# Mutating a nanobody against a Corynebacterium DoxX family membrane protein

The nanobody covered two stretches of helix and adjoining loop on its target, a DoxX family membrane protein from Corynebacterium. This surface mixed hydrophobic side chains with many basic and a few acidic ones. All structures and binding outcomes described here were predicted by computation, and none came from an assay.

Target sequence: MSMQIPESVRLAAVLVPLAGVGALHFPPKTARVVDRLIPEFLPGPKRAWTVGSGVIEVGTAAALLMPRTRSAAATVAAVLLTALWVGNIKMAWDWRGKSPSKRAIAYGRLPLQIPLIAAARSLR

Starting nanobody sequence: QVQLVESGGGLVRTGGSLRLSCAASGSISGIFSAKWYRQAPGLQREWIATIDPYDTVYYASSVEGRFTGSRENEETVYLYLNNLEPEDTAVYYCEVFYAPTANSYWGQGTQVTVSS

Modelled complex:
């Protein structure tokens, strides 16, 4: 039998990062970073995609709080966290030549995302 | 395909200054990060500066205090070379990372020659 991690811990592990990443889509400085992730083939301004995805991410976090919608929101969260993990791998690649403290931030968060994705999948 | 154009190189005297430019083609908008390198004849390519996604710039110790990197816009970055010495003579390259394709792109290089 595998060890059980309480639902409240798994929920917080998914909800807190999702809400945090989503919230970063709105301040101008961090929104510009997100804009640079938006592919050219998508129609419309890149800022519209940045804002729209931020709303979806925050809304998914809110839906995780409601037991009624938690399973559906967990599926959405698993997809979003997987996409975020891919982006963080590329950021870590960019930060290879930076100071030890910058590299520690970039590298340290990569292994932490694997349990987060698993936690989201477990809440489905 | 994707075109990066370095420009601004040339011949300058010791103590002179140049501004290098690295401009992406219209098929790239939103440079995520960029790096500058140089390669002197017979030597290996040397990293000299990185512009990160937050527009913070990091430098190799060999150029810190003399060179300044910046982002002009979503398609163009600069490297200002000040107080140039003959040992700075090299071909200067930029590498840009474009996040949507997860690819890096390189320019052809621009020659900088510093005379005594």
């Amino acid at each position: 039998m595998s060890m059980q991690i309480p639902e409240s811990v798994r929920l917080a592990a998914v909800l807190v990062p999702l809400a945090g990443v989503g919230a970063l889509h709105f301040p101008p400085k961090t929104a510009r970073v997100v804009d640079r992730l938006i592919p050219e083939f998508l129609p419309g301004p890149k800022r519209a995609w940045t804002v729209g995805s931020g709303v979806i991410e925050v809304g998914t976090a809110a839906a995780l709080l409601m037991p009624r919608t938690r399973s559906a929101a967990a599926t959405v969260a698993a997809v979003l966290l997987t996409a975020l993990w891919v982006g963080n791998i590329k950021m870590a690649w960019d930060w290879r030549g930076k100071s030890p403290s910058k590299r520690a931030i970039a590298y340290g968060r990569l292994p932490l995302q694997i349990p987060l994705i698993a936690a989201a999948r477990s809440l489905r | 395909q994707v075109q990066l154009v370095e420009s601004g190189g040339g011949l300058v005297r010791t103590g002179g200054s140049l501004r290098l430019s690295c401009a992406a083609s219209g098929s790239i908008s939103g440079i995520f990060s960029a790096k500058w390198y140089r390669q002197a004849p017979g030597l290996q390519r040397e990293w000299i500066a990185t512009i990160d996604p937050y527009d913070t710039v990091y430098y190799a110790s060999s150029v810190e205090g003399r060179f300044t990197g910046s982002r002009e816009n979503e398609e163009t970055v600069y490297l200002y070379l000040n107080n140039l010495e003959p040992e700075d003579t090299a071909v200067y390259y930029c590498e840009v990372f474009y996040a949507p394709t997860a690819n890096s792109y390189w320019g052809q290089g621009t020659q900088v020659t510093v005379s005594s």

Residues are numbered sequentially along each chain, not by an antibody scheme. Initially, binder Phe32, Tyr54, Ala99 and Pro100 covered a hydrophobic patch formed by target Val33, Leu37, Ile38 and Pro39, while binder Asp55 and Glu74 formed salt bridges with target Arg36. Each candidate carried script-chosen binder mutations and was compared with the working design, the best up to that point.

## Phe32 to Arg and Tyr58 to Trp

On this prediction, Phe32 to Arg in CDR1 with Tyr58 to Trp in CDR2 made binding far weaker. Phe32 had rested on target Val33 and Leu37, and Tyr58 on target Lys98 and Lys102. The candidate could not be placed reliably. A charge on the hydrophobic patch may have been costly, but neither mutation was tested alone.

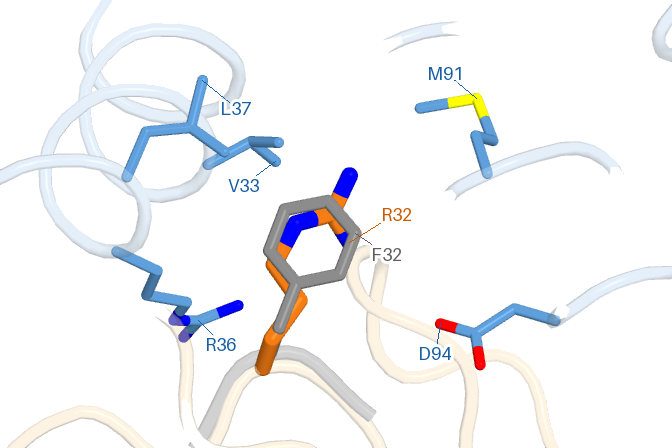
Phe32 to Arg overlaid on the earlier pose, with the old side chain gray, the new one orange and target residues, including Val33 and Leu37, blue. In every panel, a dashed line is a polar contact in that particular model; some don't hold up in repeat predictions, and the text doesn't count them.

## Pro100 to Gln

Predicted affinity increased following Pro100 to Gln in CDR3. Proline had lain against target Leu37, Ile38 and Pro39, whereas glutamine hydrogen-bonded to target Glu40 and the Arg36 backbone. The pose shifted, and binder Ser29 lost its backbone bond to target Lys46. An amide, which can donate hydrogen bonds as proline cannot, probably suited the exposed backbone at this helix end. The candidate became the working design.

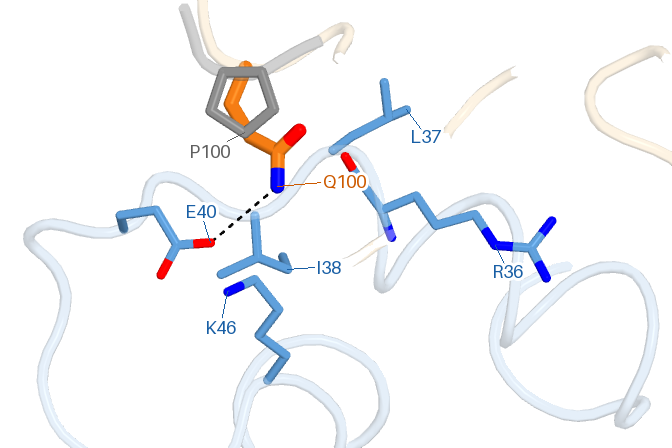
Pro100 to Gln near target Arg36, Leu37 and Glu40, with the old binder overlaid on the new pose.

## Asp55 to Asn

Following Asp55 to Asn in CDR2, the modelled complex was less stable. The salt bridge to target Arg36 disappeared, and asparagine found no lasting partner. Since the two side chains are similar in size, the lost charge was the likely cause.

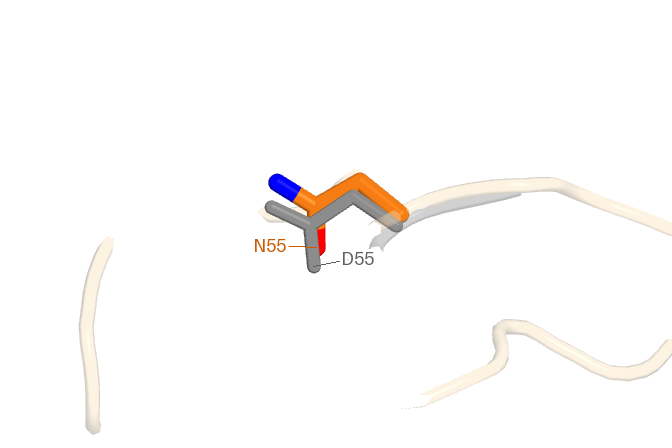
Asp55 to Asn, with the old binder overlaid on the new pose and no target residue near enough to draw.

## Gln100 to Asp and Ala102 to Gly

Against the working design, Gln100 to Asp with Ala102 to Gly gave far weaker predicted binding. Gln100 had bonded to target Arg36 and Glu40, while Ala102, also in CDR3, had touched target Asp94 and Trp95 and made a backbone bond to Lys98. No dependable pose emerged. Repulsion from target Glu40 and a more flexible loop could both have contributed.

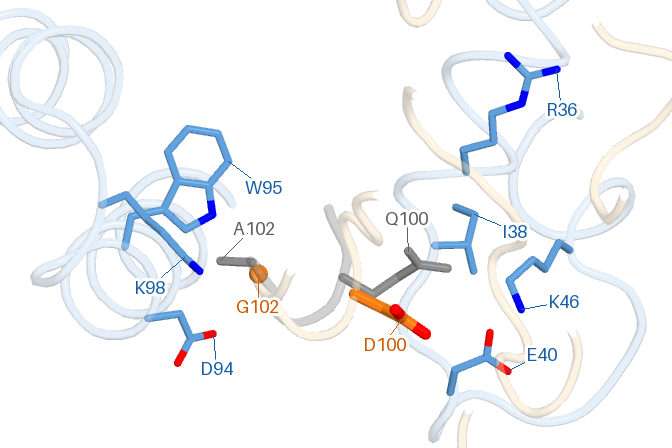
Gln100 to Asp and Ala102 to Gly overlaid on the earlier pose, near target Arg36, Glu40, Asp94 and Trp95.

## Ser29 to Ala and Gln100 to His

Ser29 to Ala with Gln100 to His was classed by the prediction as strongly affinity-reducing. Both original residues had hydrogen-bonded to target Glu40, Ser29 from the CDR1 backbone, and Gln100 had also held the target Arg36 backbone. The candidate's placement was too uncertain to show what replaced these bonds.

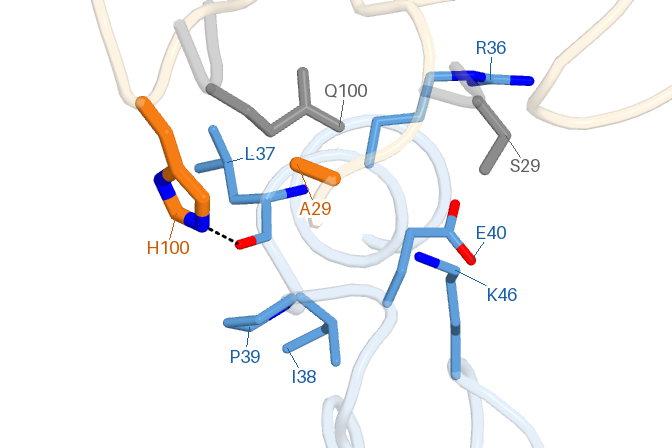
Ser29 to Ala and Gln100 to His, with target Arg36, Glu40 and Lys46.

## Tyr54 to Phe and Phe97 to Asp

The candidate carrying Tyr54 to Phe and Phe97 to Asp was a stronger predicted binder. In CDR2, Phe54 kept tyrosine's contact with target Val33 and added Thr30. In CDR3, Asp97 exchanged packing on target Trp95 for salt bridges with Lys98 and Lys102.

Binder Tyr98 and Ala99 gained backbone bonds to target Lys98 and Trp95, respectively, and binder Ile28 met target Glu40. Target Arg36 lost its salt bridge with binder Asp55 and its packing with binder Arg71. Matching the lysines' charge plausibly helped, although the mutations were not separated. Both were carried forward.

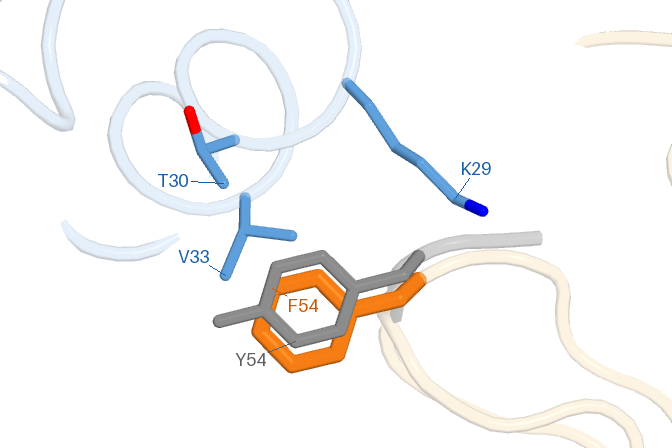
Tyr54 to Phe, with target Lys29, Thr30 and Val33.

## Ser33 to Asp and Pro53 to Thr

Ser33 to Asp with Pro53 to Thr was predicted to strengthen binding. In CDR1, Ser33 had only grazed target Lys102, whereas aspartate formed a salt bridge with it. In CDR2, Thr53 gave up proline's contact with target Val33 but kept the backbone bond to Arg36 and added side-chain hydrogen bonding there. Binder Ala99 also settled against target Leu37. Either mutation could have improved the fit to this basic surface, and both entered the working design.

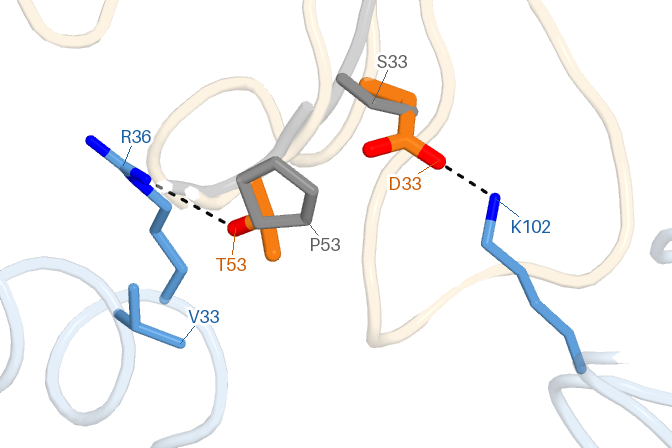
Ser33 to Asp and Pro53 to Thr, with target Val33, Arg36 and Lys102.

## Gln100 to Asp

Computed affinity decreased following Gln100 to Asp. Glutamine had by now been bonding to the backbone of target Arg36, Leu37 and Ile38 while lying against Glu40. The shorter aspartate lost those bonds and placed a negative charge near that glutamate, both probable penalties.

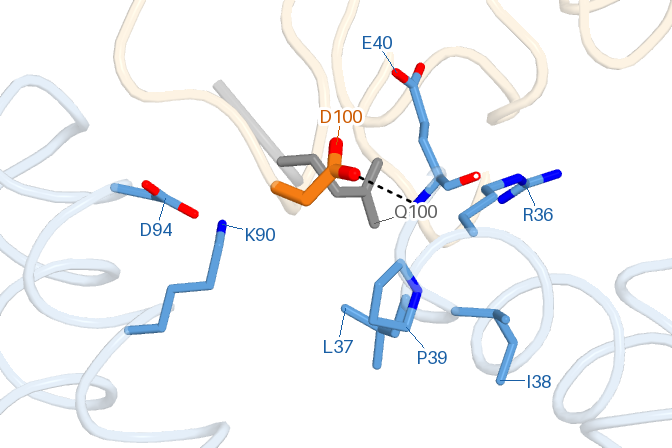
Gln100 to Asp, with target Arg36, Leu37, Ile38 and Glu40.

## Gly30 to Pro and Thr53 to Tyr

Following Gly30 to Pro and Thr53 to Tyr, the modelled complex was far less stable. Pro30 in CDR1 pressed on target Arg36 and Lys46, where glycine had only brushed Arg36. Tyr53 reached target Val33 and Lys102 but kept only the backbone bond to Arg36.

Binder Asp55 regained its bridge to target Arg36, while binder Asp97 lost its bridge to target Lys102 and binder Gln100 its packing on target Glu40. The added bulk may have disturbed more valuable contacts than it supplied.

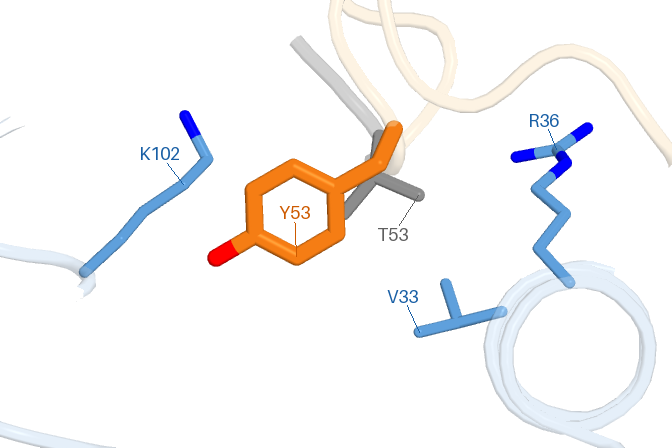
Thr53 to Tyr, with target Val33, Arg36 and Lys102.

## Ser29 to Ala and Gln100 to Tyr

Relative to the working design, Ser29 to Ala with Gln100 to Tyr gave weaker predicted binding. Ala29 lost a marginal contact with target Arg36. Tyr100 lay across target Leu37, Ile38 and Pro39 but bonded only to the Leu37 backbone. As with proline, packing here seemed a poor substitute for glutamine's hydrogen bonds, although Ala29 may have contributed.

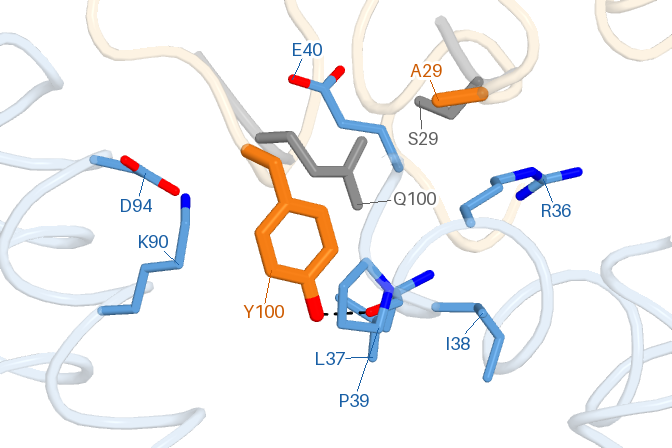
Ser29 to Ala and Gln100 to Tyr, with target Arg36, Leu37, Ile38 and Pro39.

## Ile31 to Leu

Ile31 to Leu in CDR1 was predicted to be strongly affinity-reducing. Both residues made only glancing contact with target Arg36, and binder Asp97 gained packing on target Lys98. The contacts did not explain the loss.

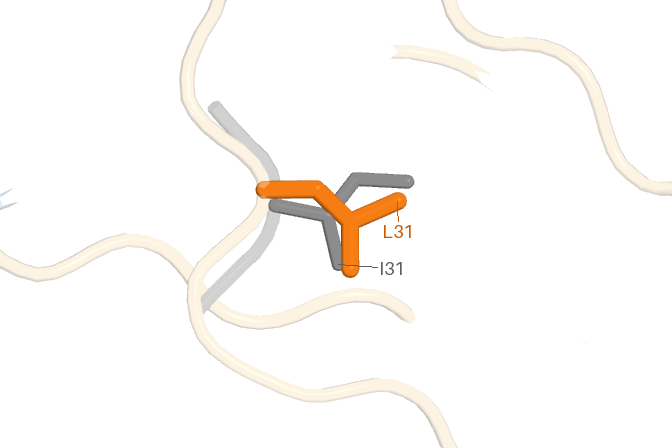
Ile31 to Leu, with no target residue close enough to appear.

## Phe32 to Ile

The Phe32 to Ile candidate was a weaker predicted binder. Phenylalanine had spanned target Leu37 and Trp95, whereas isoleucine touched Trp95 and Lys98. Binder Ala99 also moved from target Leu37 to Arg36. New contacts from binder Asp97 to target Lys98 and binder Gln100 to target Lys90 did not compensate, suggesting that the larger ring helped by covering Leu37.

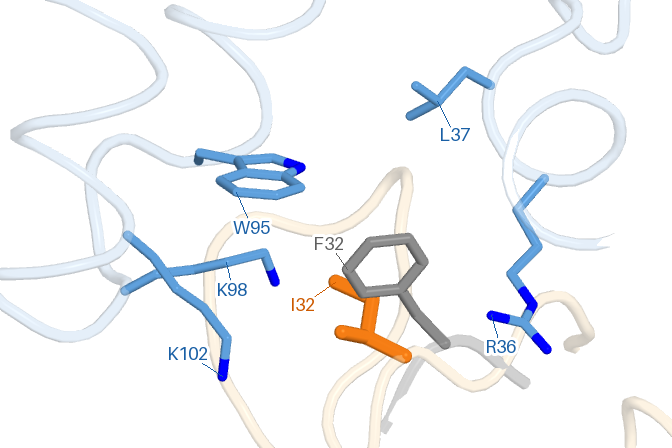
Phe32 to Ile, with target Leu37, Trp95 and Lys98.

## Asp97 to Pro

On this prediction, Asp97 to Pro made binding far weaker. Aspartate had bridged target Lys98 and Lys102, and the candidate had no well-defined pose. Proline removed the charge and may also have distorted the CDR3 backbone.

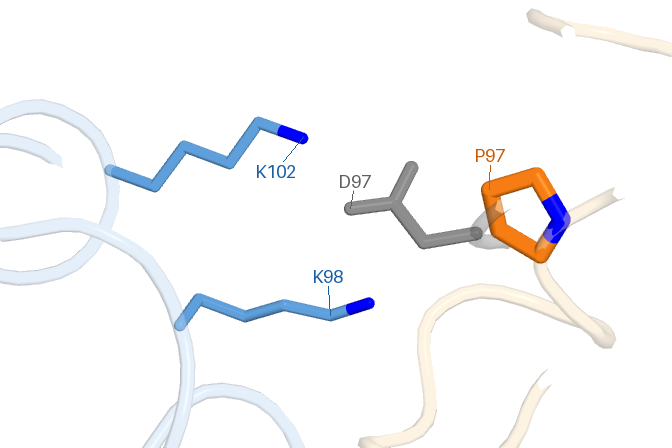
Asp97 to Pro, with target Lys98 and Lys102.

## Ile28 to Thr and Ile31 to Leu

Predicted affinity was roughly maintained following Ile28 to Thr with Ile31 to Leu. Ile28 in CDR1 had scarcely reached target Glu40, whereas threonine made a backbone bond to it and a hydrogen bond to Lys46. Leu31 stayed at the fringe of target Arg36. Binder Ser27 gained a bond to target Glu40, and binder Asp97 lost its bridge to target Lys102. Thr28 apparently offset the cost of Leu31, but neither mutation was retained.

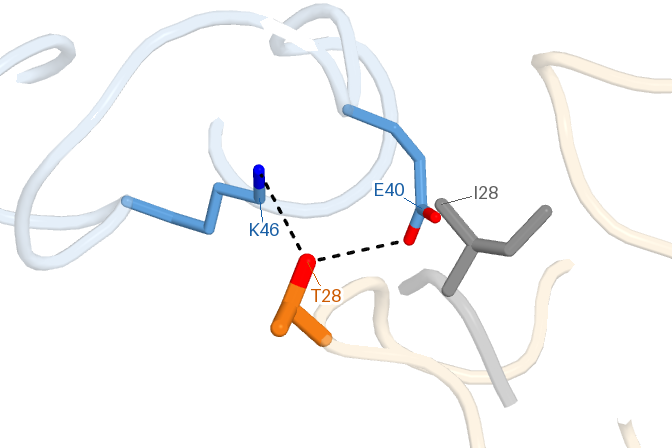
Ile28 to Thr, with target Glu40 and Lys46.

## Ala99 to Val

Following Ala99 to Val in CDR3, the modelled complex was less stable. Valine kept alanine's contact with target Leu37 and backbone bond to Trp95, and also reached Met91. Although binder Ser29 and Asp97 gained contacts, binder Phe32 lost target Leu37. The branched side chain may have crowded that ring.

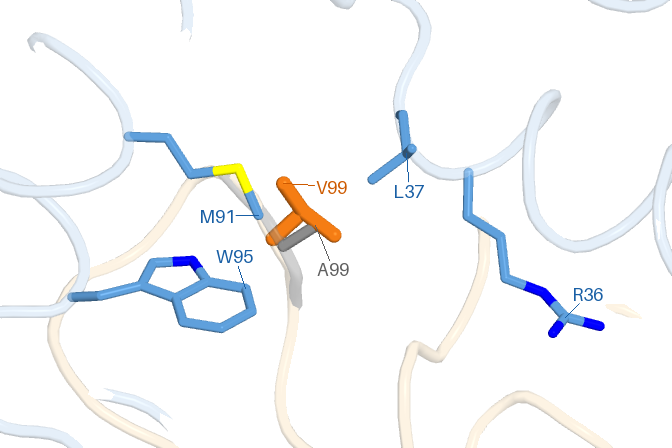
Ala99 to Val, with target Leu37, Met91 and Trp95.

## Phe32 to Met and Thr53 to Tyr

Compared with the working design, Phe32 to Met with Thr53 to Tyr gave far weaker computed binding. The mutations replaced both the ring lying on target Leu37 and Trp95 and the threonine bonded to target Arg36. No credible pose was found, and their separate effects remained unresolved.

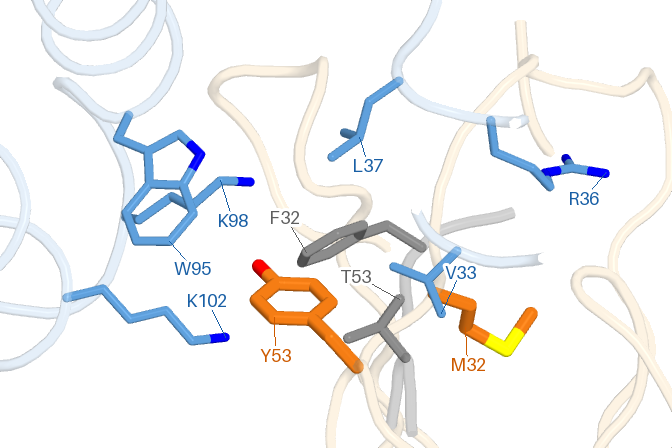
Phe32 to Met and Thr53 to Tyr, with target Arg36, Leu37 and Trp95.

## Ile31 to Gly and Ala102 to Pro

Ile31 to Gly with Ala102 to Pro was computed to be strongly affinity-reducing. Gly31, like isoleucine, hardly met target Arg36, and binder Asp97 gained packing on target Lys98. Pro102 still touched target Arg96 but lost alanine's backbone-to-backbone bond with Asp94. Proline's lack of an amide hydrogen may have mattered, although binder position 31 had already proved sensitive by itself.

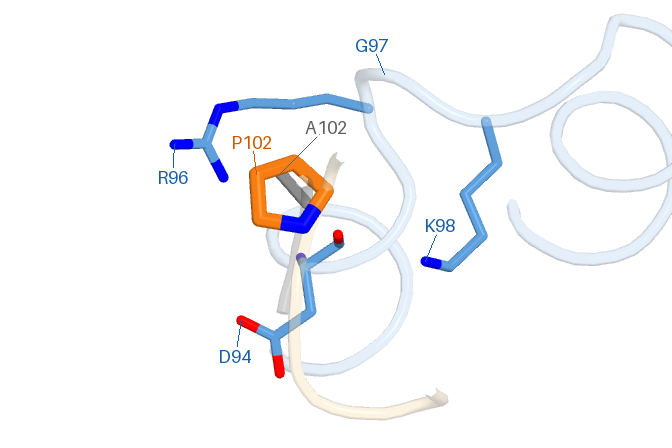
Ala102 to Pro, with target Asp94, Arg96, Gly97 and Lys98.

## Thr53 to Pro and Gln100 to Pro

The candidate combining Thr53 to Pro and Gln100 to Pro was a far weaker predicted binder. Restoring both starting prolines removed the side chains bonded to target Arg36 and to the backbone from Arg36 to Ile38. The binder could not be positioned with confidence, consistent with those bonds anchoring it.

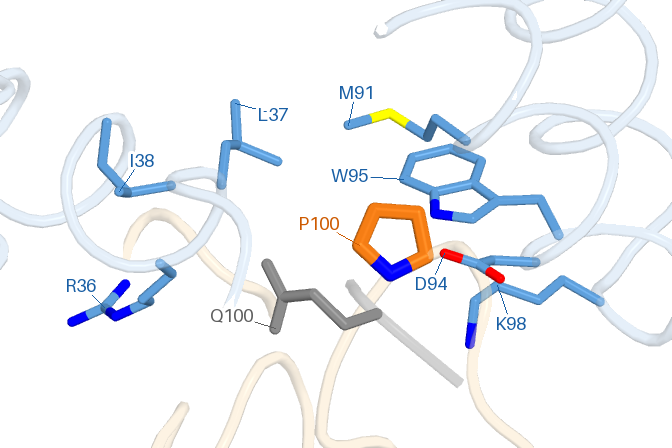
Gln100 to Pro overlaid on the earlier pose, near target Arg36, Leu37 and Ile38.

## Ala99 to Tyr and Asn103 to Asp

Ala99 to Tyr with Asn103 to Asp, both in CDR3, was predicted to weaken binding. Tyrosine kept alanine's contacts, added packing on target Met91 and Trp95, and hydrogen-bonded to Arg109. Asp103 skimmed target Lys98, where asparagine had lacked a stable partner, and binder Ala102 gained packing on target Asp94. These gains left the decline unexplained, although valine had also fared worse than alanine at position 99.

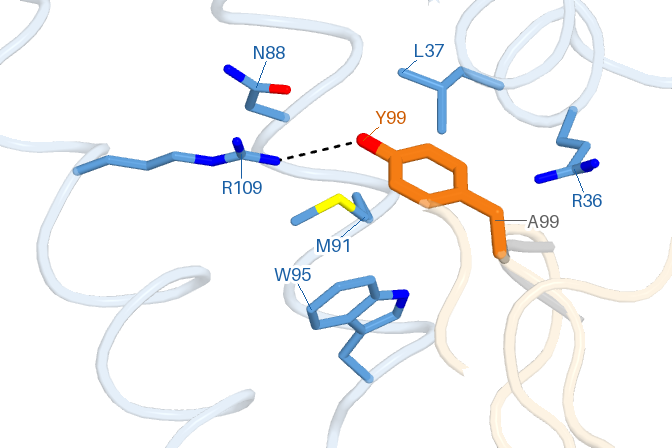
Ala99 to Tyr, with target Leu37, Met91, Trp95 and Arg109.

## The resulting design

The best design carried Ser33 to Asp, Pro53 to Thr, Tyr54 to Phe, Phe97 to Asp and Pro100 to Gln. It was predicted to bind far better than the starting nanobody, and its interface was modelled with moderate confidence.

Final sequence: QVQLVESGGGLVRTGGSLRLSCAASGSISGIFDAKWYRQAPGLQREWIATIDTFDTVYYASSVEGRFTGSRENEETVYLYLNNLEPEDTAVYYCEVDYAQTANSYWGQGTQVTVSS

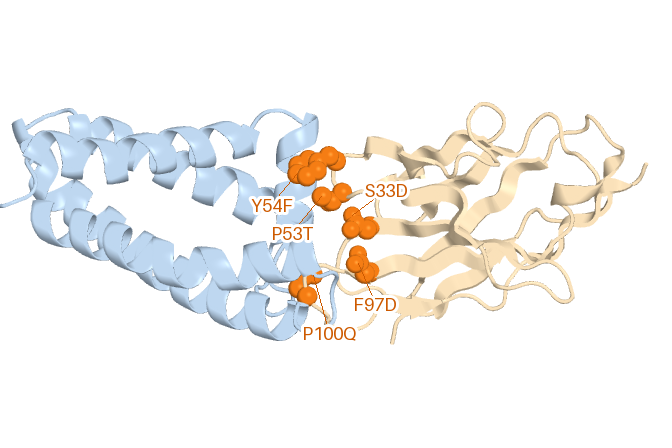
The final complex, with the target pale blue, the binder pale orange and side chains differing from the start as orange spheres.

## What the target favored in a binder

The predictions favored acidic binder residues facing the target's basic ones: Asp97 against Lys98 and Lys102, Asp33 against Lys102, and framework Glu74 against Arg36. They also favored hydrogen-bonding side chains at the helix end, with binder Gln100 on the target backbone from Arg36 to Ile38 and binder Thr53 on target Arg36. Hydrophobic contact came from binder Phe32 across target Leu37 and Trp95, binder Phe54 on target Val33, and the small binder Ala99 on target Leu37. The CDR3 backbone bonded to target Asp94, Trp95 and Lys98. Of the retained mutations, only Pro100 to Gln was introduced alone.

The predictions disfavored an acid at binder position 100 beside target Glu40, loss of the ring at 32, larger residues at 99, proline at 97 and uncompensated changes at 31. Tyrosine at 53 and proline at 102 also fared poorly, though only in paired mutations. Added contacts often failed to improve predicted binding, particularly when they came at the expense of the Gln100 hydrogen bonds, the Asp97 salt bridges or the cover over target Leu37.